# Tuning a minibinder against ribosomal protein uL11

The target is large ribosomal subunit protein uL11.

Target sequence: MAKKVIKLVKLQIPAGKANPAPPVGPALGQAGVNIMGFCKEFNARTQDQAGMIIPVEITVFEDRSFTFITKTPPAAVLLKKAAGIESGSGEPNKNKVASVKRDQVKEIAETKMPDLNAADVDAAMRMVEGTARSMGITIED

Starting minibinder: SGELERLARRYIRLAREALRNTDDLEELIRLQMAMIQILLEMMDRGQEDDPDFARLKRLYDRVIERIRRVIRREEERERERQQ

In silico complex, binder last:
Amino acid sequence: MAKKVIKLVKLQIPAGKANPAPPVGPALGQAGVNIMGFCKEFNARTQDQAGMIIPVEITVFEDRSFTFITKTPPAAVLLKKAAGIESGSGEPNKNKVASVKRDQVKEIAETKMPDLNAADVDAAMRMVEGTARSMGITIED
Amino acid sequence: SGELERLARRYIRLAREALRNTDDLEELIRLQMAMIQILLEMMDRGQEDDPDFARLKRLYDRVIERIRRVIRREEERERERQQ
């Protein structure tokens, strides 16, 4: 017998670093959720993904219990890391040749498969390649 | 350092006072947030056997129950206004 869902909370949280500071605390506190329980469970599930920002969907039930799912980082973020163009200066660098290898595109597509509405890995790769092209990232074989 | 232990004892006192004196949802949520930070830090330091950890944890659970009662009461008032 399924519990009634009363709220869906969507957040983005650094892996392993959920804590009660905004936006997590106020959002979950107003839903009546045990915030410490969420932080502990999220941090345990994501501790091996340090350095990534994890999209999370938190389902809150009538009795204020919760479940959550984590999603993979956006494809653009993964592509920037693979191409080595993640800027520490805050400036886009139009003079650099930004490229990724097809094997890296495959790894990103496999990572994104749970979040993509793609039938297979080849379809997921085409979606990731589309994102790369829109960002100006070249794909090398 | 004794600073975390002093903070824990301070928030034990503050939580007891809040539970006696207020149903302000925003205040209770801020209290919950502060109590969590103390409890998590104590766990990171291996202090779960400290009696003040147990006291703070019990009060934290009571603060959650109060928050839930306040939310339910506000939801009932909202339903009555929308007739």
């Amino acid at each position: 017998m399924a519990k009634k869902v009363i709220k869906l909370v969507k957040l983005q949280i650094p892996a392993g670093k959920a804590n009660p500071a905004p936006p997590v605390g106020p959002a979950l506190g107003q839903a009546g959720v045990n915030i410490m329980g969420f932080c502990k469970e999220f941090n345990a599930r994501t501790q091996d993904q340090a350095g990534m920002i994890i999209p999370v969907e938190i389902t809150v039930f009538e009795d204020r219990s919760f479940t959550f799912i984590t999603k993979t980082p956006p494809a653009a973020v993964l592509l920037k890391k693979a191409a080595g163009i993640e800027s520490g200066s805050g400036e886009p660098n139009k003079n650099k040749v930004a490229s990724v290898k097809r094997d890296q595109v495959k790894e990103i597509a496999e990572t994104k498969m749970p979040d993509l509405n793609a039938a297979d890995v080849d379809a997921a790769m085409r979606m990731v390649e589309g994102t790369a092209r829109s960002m100006g990232i070249t794909i090398e074989d | 350092s004794g600073e975390l232990e002093r903070l824990a004892r301070r928030y034990i006192r503050l939580a007891r006072e809040a539970l006696r004196n207020t149903d302000d949802l925003e205040e209770l949520i801020r209290l919950q947030m502060a109590m969590i930070q103390i409890l998590l830090e104590m766990m990171d330091r291996g202090q779960e056997d400290d009696p003040d950890f147990a006291r703070l944890k019990r009060l934290y659970d009571r603060v959650i129950e109060r928050i839930r009662r306040v939310i339910r009461r506000e939801e009932e008032r909202e339903r009555e206004r929308q007739q």

All structures here are computed, and every effect on binding is a prediction that has not been tested in the lab.

## 1. E80R

The first candidate reverses the charge of Glu80, a residue in the binder's third helix with no steady target contact. The modelled interaction stays about the same. Arginine finds no lasting partner either, so the position probably lies outside the interface. The starting sequence remains the working design.

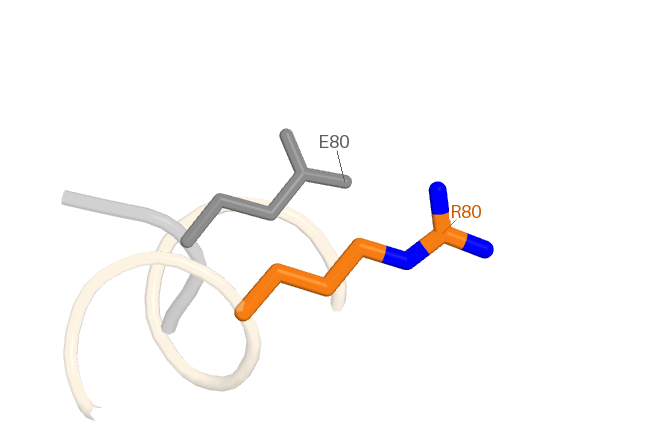
E80R, with no target residue near enough to draw; close-ups show old side chains in gray, new ones in orange and target residues in blue. Each close-up shows one of several predicted models, with close polar atoms joined by dashes; the text counts only contacts that most of the models share.

## 2. I29V

Ile29, in the binder's second helix, rests against the target's Gly29 and Gln30. Trimming it to valine weakens the modelled interaction. One carbon shorter, valine keeps Gly29 but loses Gln30, which likely explains the cost. Isoleucine stays.

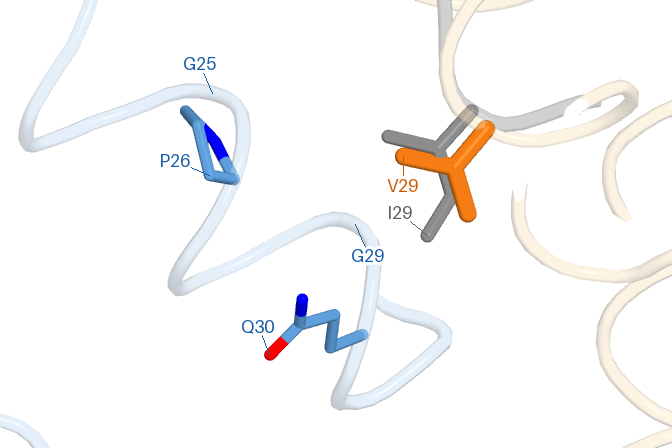
I29V beside the target's Gly25, Pro26, Gly29 and Gln30.

## 3. Y60W+I64V

Both changes fall in the third helix. Tyr60 lies against the target's Asn34 and Met36, and hydrogen bonds to Asn34 and the backbone of Ile35 and Met36. Ile64 also touches Asn34.

The modelled interaction gets much weaker, leaving no reliable binding arrangement. Lost hydrogen bonds, looser packing or both could be responsible, and the pair is dropped.

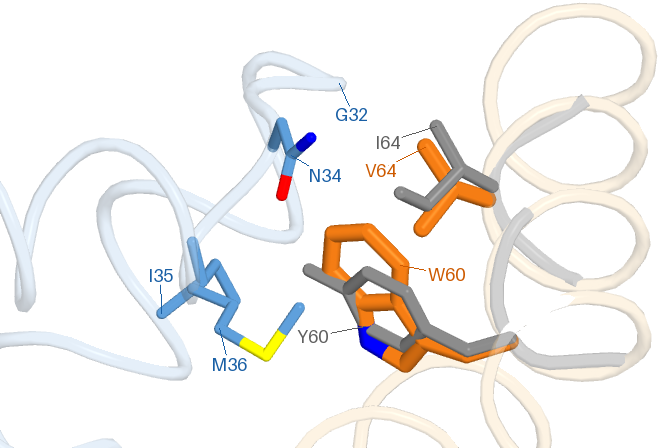
Y60W+I64V laid onto the earlier design's pose, with target residues Gly32, Asn34, Ile35 and Met36.

## 4. I29V+I71V

This candidate shortens both Ile29, which meets the target's Gly29 and Gln30, and third-helix Ile71, which only grazes the stretch from Gly29 to Gly32 and Arg64.

The result is a weaker modelled interaction, with the binder seated differently. Val29 now meets the target's Pro20, Ile35 and Met36, while Val71 meets Asn19 and Pro20. These contacts reflect a rearrangement and say little about either valine's fit at the original site. Neither is kept.

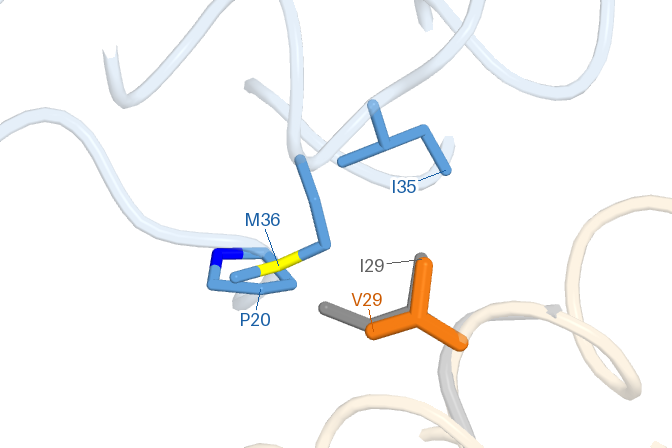
I29V with the old binder laid onto the new pose, near the target's Pro20, Ile35 and Met36.

## 5. E75D

Glu75, in the binder's third helix, forms a salt bridge with Arg64 on a target strand. With aspartate there, the modelled interaction is essentially unchanged. The shorter acid still makes the bridge, suggesting that the pairing tolerates a difference in reach. The working design retains glutamate.

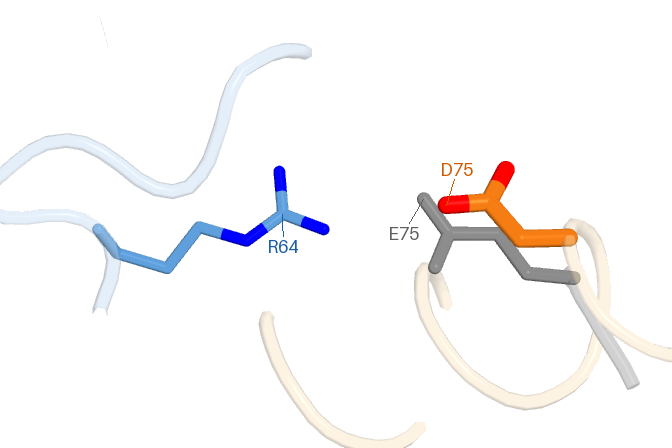
E75D next to the target's Arg64.

## 6. L39Q+E75R

Leu39, a second-helix residue touching the target's Met36, becomes glutamine, while Glu75, the partner of the target's Arg64, becomes arginine.

The modelled interaction weakens sharply, and the binder's placement becomes uncertain. One change puts a polar amide against a greasy methionine, and the other brings two positive charges together. Either could hurt, and both are discarded.

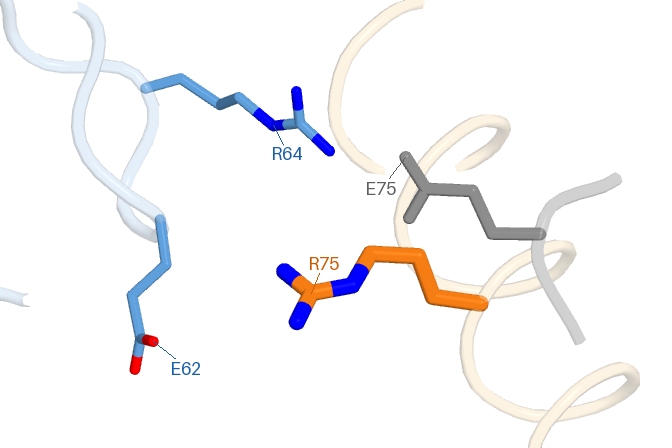
E75R with target residues Glu62 and Arg64.

## 7. M33S

From the second helix, the binder's Met33 spreads across the target's Pro20, Gly25 and Pro26. Serine in its place makes the modelled interaction far weaker, with no dependable docking. Proline rings offer nonpolar surface that a long, flexible methionine can cover and a small hydroxyl side chain probably cannot. Met33 stays.

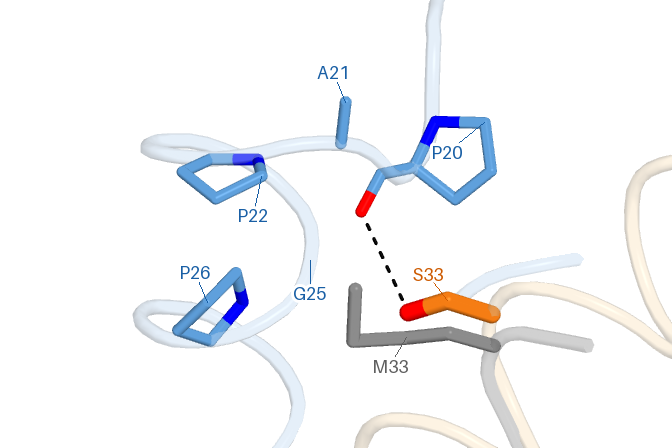
M33S among the target's Pro20, Ala21, Pro22, Gly25 and Pro26.

## 8. L40T+R68Q

Leu40, in the second helix, contacts the target's Met36 and Lys40. Arg68, in the third, hydrogen bonds to the backbone of the target's Gly32 and leans on Arg64.

Replacing both gives a much weaker modelled interaction and no well-defined complex. Threonine offers less hydrophobic surface, and glutamine may fall short of the backbone, but their effects cannot be separated. The working design takes neither.

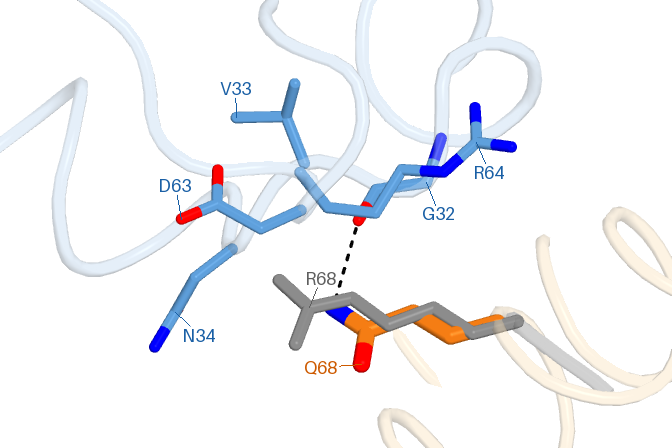
R68Q near the target's Gly32, Val33, Asn34, Asp63 and Arg64.

## 9. Q32R

The binder's Gln32 sits in the second helix against the target's Ile35. When it becomes arginine, the modelled interaction drops steeply and no convincing fit emerges. A longer, charged side chain may be hard to accommodate beside this hydrophobic residue, so glutamine remains.

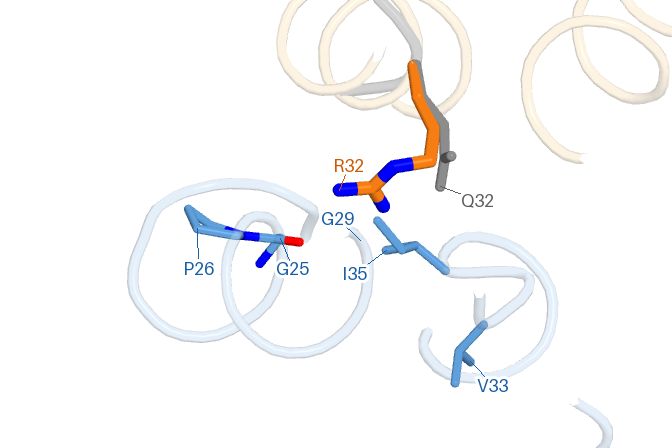
Q32R laid onto the earlier design's pose, with the target's Gly25, Pro26, Gly29, Val33 and Ile35.

## 10. Y60W

Here tryptophan alone replaces Tyr60, the binder's hydrogen-bonding partner for target residues Asn34 through Met36. The modelled interaction is far weaker, and the binder cannot be placed reliably.

This change is therefore enough to cause a loss like that of candidate 3. Tryptophan is aromatic too, but it is bulkier and lacks the hydroxyl that probably anchors tyrosine here. Tyr60 is retained.

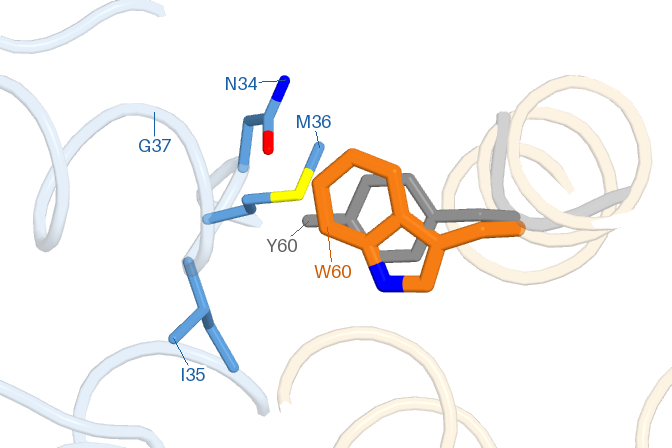
Y60W laid onto the earlier design's pose, beside the target's Asn34, Ile35, Met36 and Gly37.

## 11. E75A

Alanine removes the acid that pairs the binder's Glu75 with the target's Arg64. The modelled interaction gets weaker. Ala75 makes no lasting contact, so the salt bridge appears to contribute in this design, and the change is set aside.

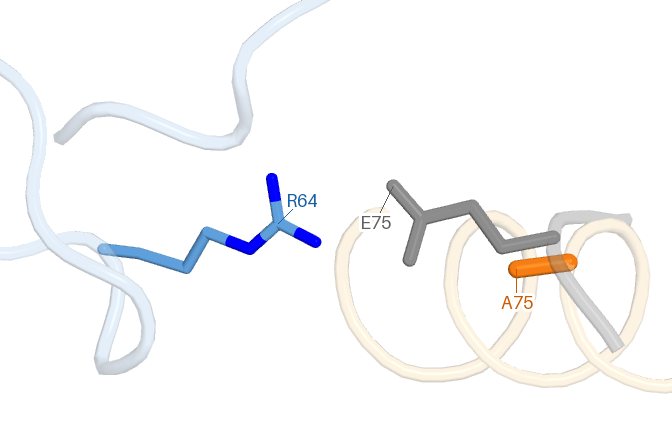
E75A opposite the target's Arg64.

## 12. L39R

Leu39, which rests on the target's Met36, now becomes arginine. A large weakening of the modelled interaction follows, with no trustworthy binding geometry. Methionine offers nothing to balance a positive charge, and the target's Lys40 may add repulsion. With candidate 6, this hints that the position needs a nonpolar side chain. Leucine stays.

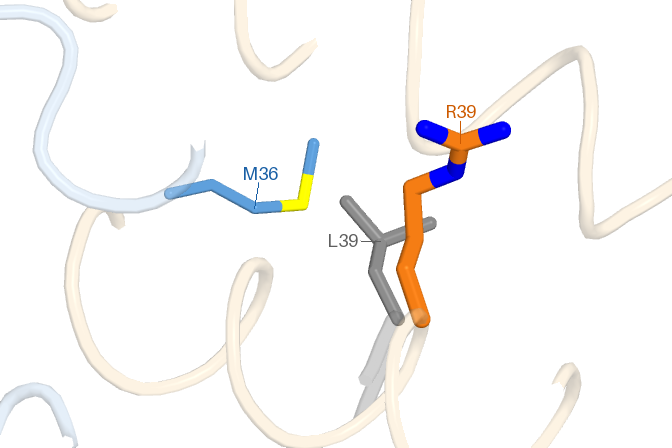
L39R laid onto the earlier design's pose, next to the target's Met36.

## 13. M33Q+I36N

Two second-helix residues become amides: Met33, which covers the target's Pro20, Gly25 and Pro26, and Ile36, which touches Pro20, Ile35 and Met36.

The modelled interaction is much weaker, and the binder has no clear seat. Burying polar groups against this largely nonpolar patch is probably costly, though neither change can be blamed alone. Both are dropped.

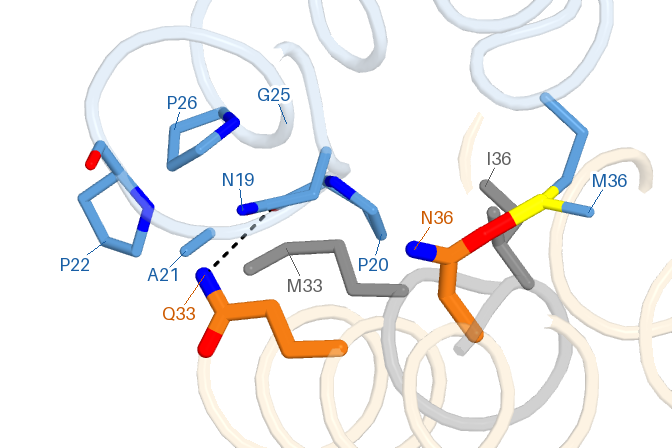
M33Q+I36N with the target's Asn19, Pro20, Ala21, Pro22, Gly25, Pro26 and Met36.

## 14. M43E

Further along the second helix, the binder's Met43 lies against the target's Lys40. Glutamate here makes the modelled interaction stronger. Glu43 forms a salt bridge with the lysine, apparently making use of a charge that methionine could only sit beside. M43E joins the working design.

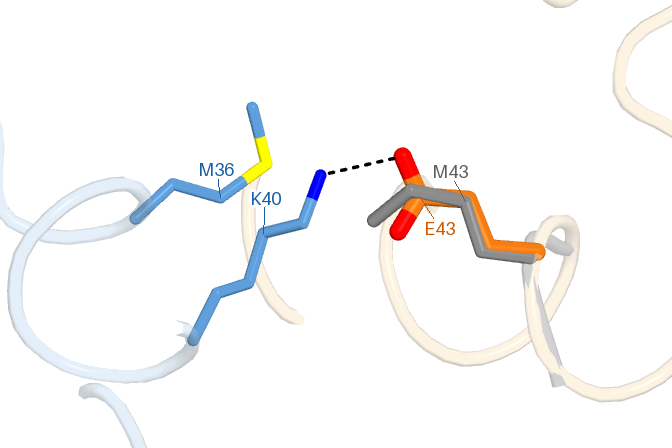
M43E beside the target's Met36 and Lys40.

## 15. I29F+I36M

On the updated design, phenylalanine replaces Ile29, next to the target's Gly29 and Gln30, and methionine replaces Ile36, next to Pro20, Ile35 and Met36.

The modelled interaction weakens greatly, without a credible docked structure. Both new residues are hydrophobic, so shape is the likelier problem: a wider ring or a longer chain may hold the helix off the target. Neither is carried forward.

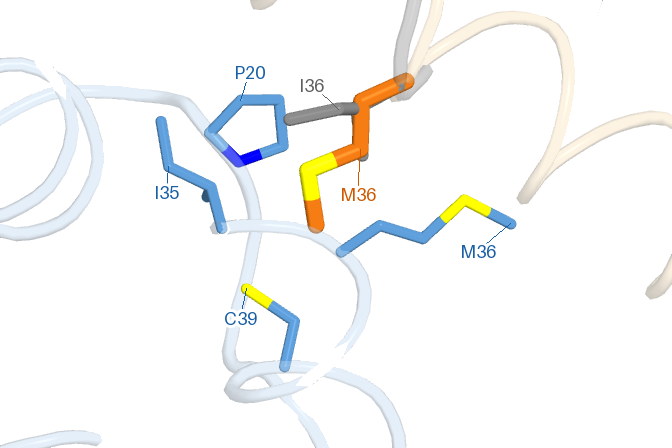
I36M among the target's Pro20, Ile35, Met36 and Cys39.

## 16. I29V+I36A

The same two isoleucines now shrink: Ile29 beside the target's Gly29 and Gln30, and Ile36 beside Pro20, Ile35 and Met36. The modelled interaction becomes much stronger.

Val29 holds both of its partners, while Ala36 keeps Pro20 and Met36 but gives up Ile35. Neighbouring binder residues gain contacts: Gln32 hydrogen bonds to the backbone of the target's Ile35, Met33 reaches Pro22, and Leu40 reaches Pro20.

Smaller side chains may let the helix settle closer. Since I29V alone weakened the starting design, it is tempting to credit alanine, but I36A is never tried alone and Glu43 is now present too. Both changes enter the working design.

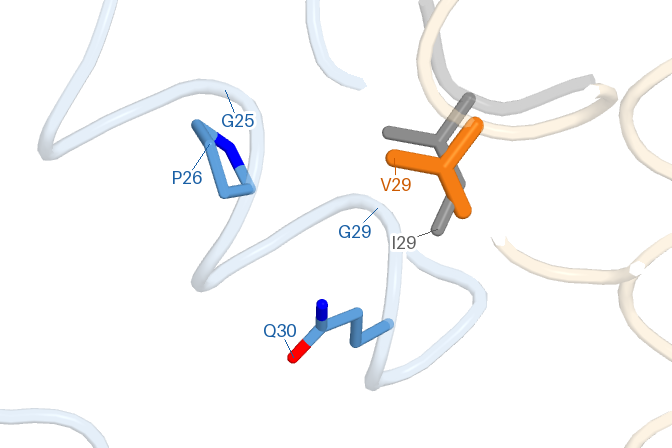
I29V with target residues Gly25, Pro26, Gly29 and Gln30.

## 17. E75A

Glu75 still pairs with the target's Arg64 in the new working design, and alanine is tried again. The modelled interaction holds roughly level, although Ala75 has no steady contact. Given the loss in candidate 11, the improved fit elsewhere may have made this bridge less important. Glutamate remains.

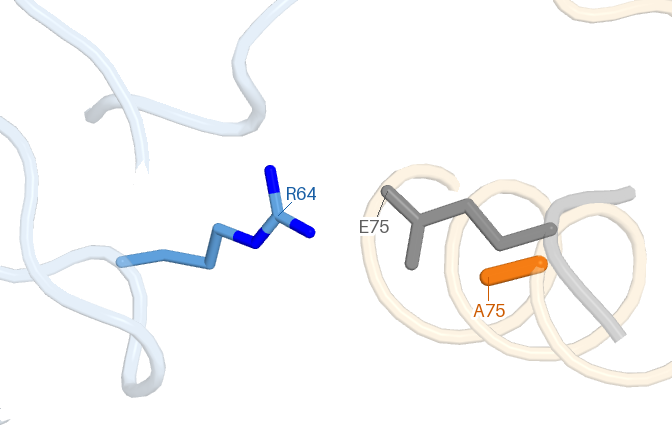
E75A near the target's Arg64.

## 18. E75D

This candidate shortens Glu75, the binder's salt-bridge partner for the target's Arg64, to aspartate. There is little difference in the modelled interaction. As in candidate 5, the bridge survives, so the two acids seem interchangeable. The working design is unchanged.

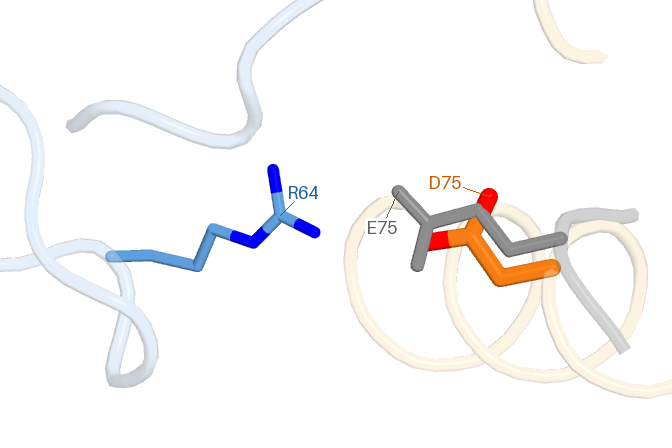
E75D and the target's Arg64.

## The resulting design

The best design is candidate 16, carrying I29V+I36A+M43E. Its interface is predicted with confidence, and its modelled interaction is much stronger than that of the start.

Final sequence: SGELERLARRYIRLAREALRNTDDLEELVRLQMAMAQILLEMEDRGQEDDPDFARLKRLYDRVIERIRRVIRREEERERERQQ

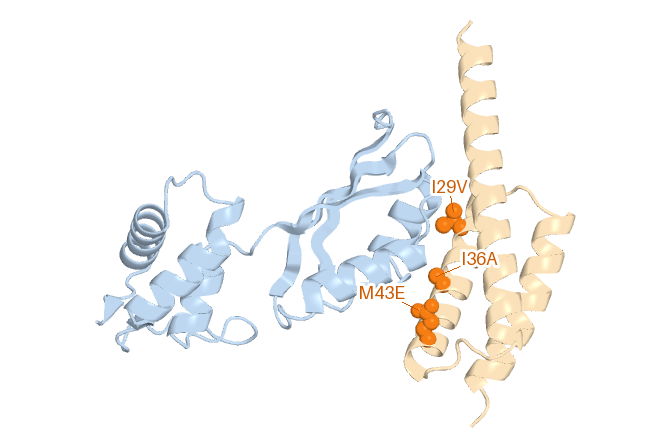
The final complex, with the target in pale blue, the binder in pale orange and side chains that differ from the start as orange spheres.

## What uL11 wants from a binder

The predictions favor a close, mostly nonpolar fit between the binder's second helix and the target's surface around Pro20, Pro26, Ile35 and Met36. That means a long hydrophobic residue such as Met33 over the prolines, Leu39 and Leu40 against Met36, and small side chains at 29 and 36, where valine and alanine work as a pair.

Polar groups are favored where they have specific partners. Tyr60 hydrogen bonds to the target's Asn34 and adjacent backbone, while Gln32 and Arg68 reach the backbone at Ile35 and Gly32. The evidence for Arg68, like that for Leu40, comes only from contacts and a paired change. An acid at 43 complements the target's Lys40. Either acid at 75 pairs with Arg64, though that bridge seems dispensable in the final design.

The predictions argue against serine at 33, arginine at 32 or 39, and tryptophan at 60. They also disfavor amides at 33 and 36 together, and longer or bulkier residues at 29 and 36 together. On this surface, a hydrophobic side chain appears to help only when its size lets its neighbours reach the target too.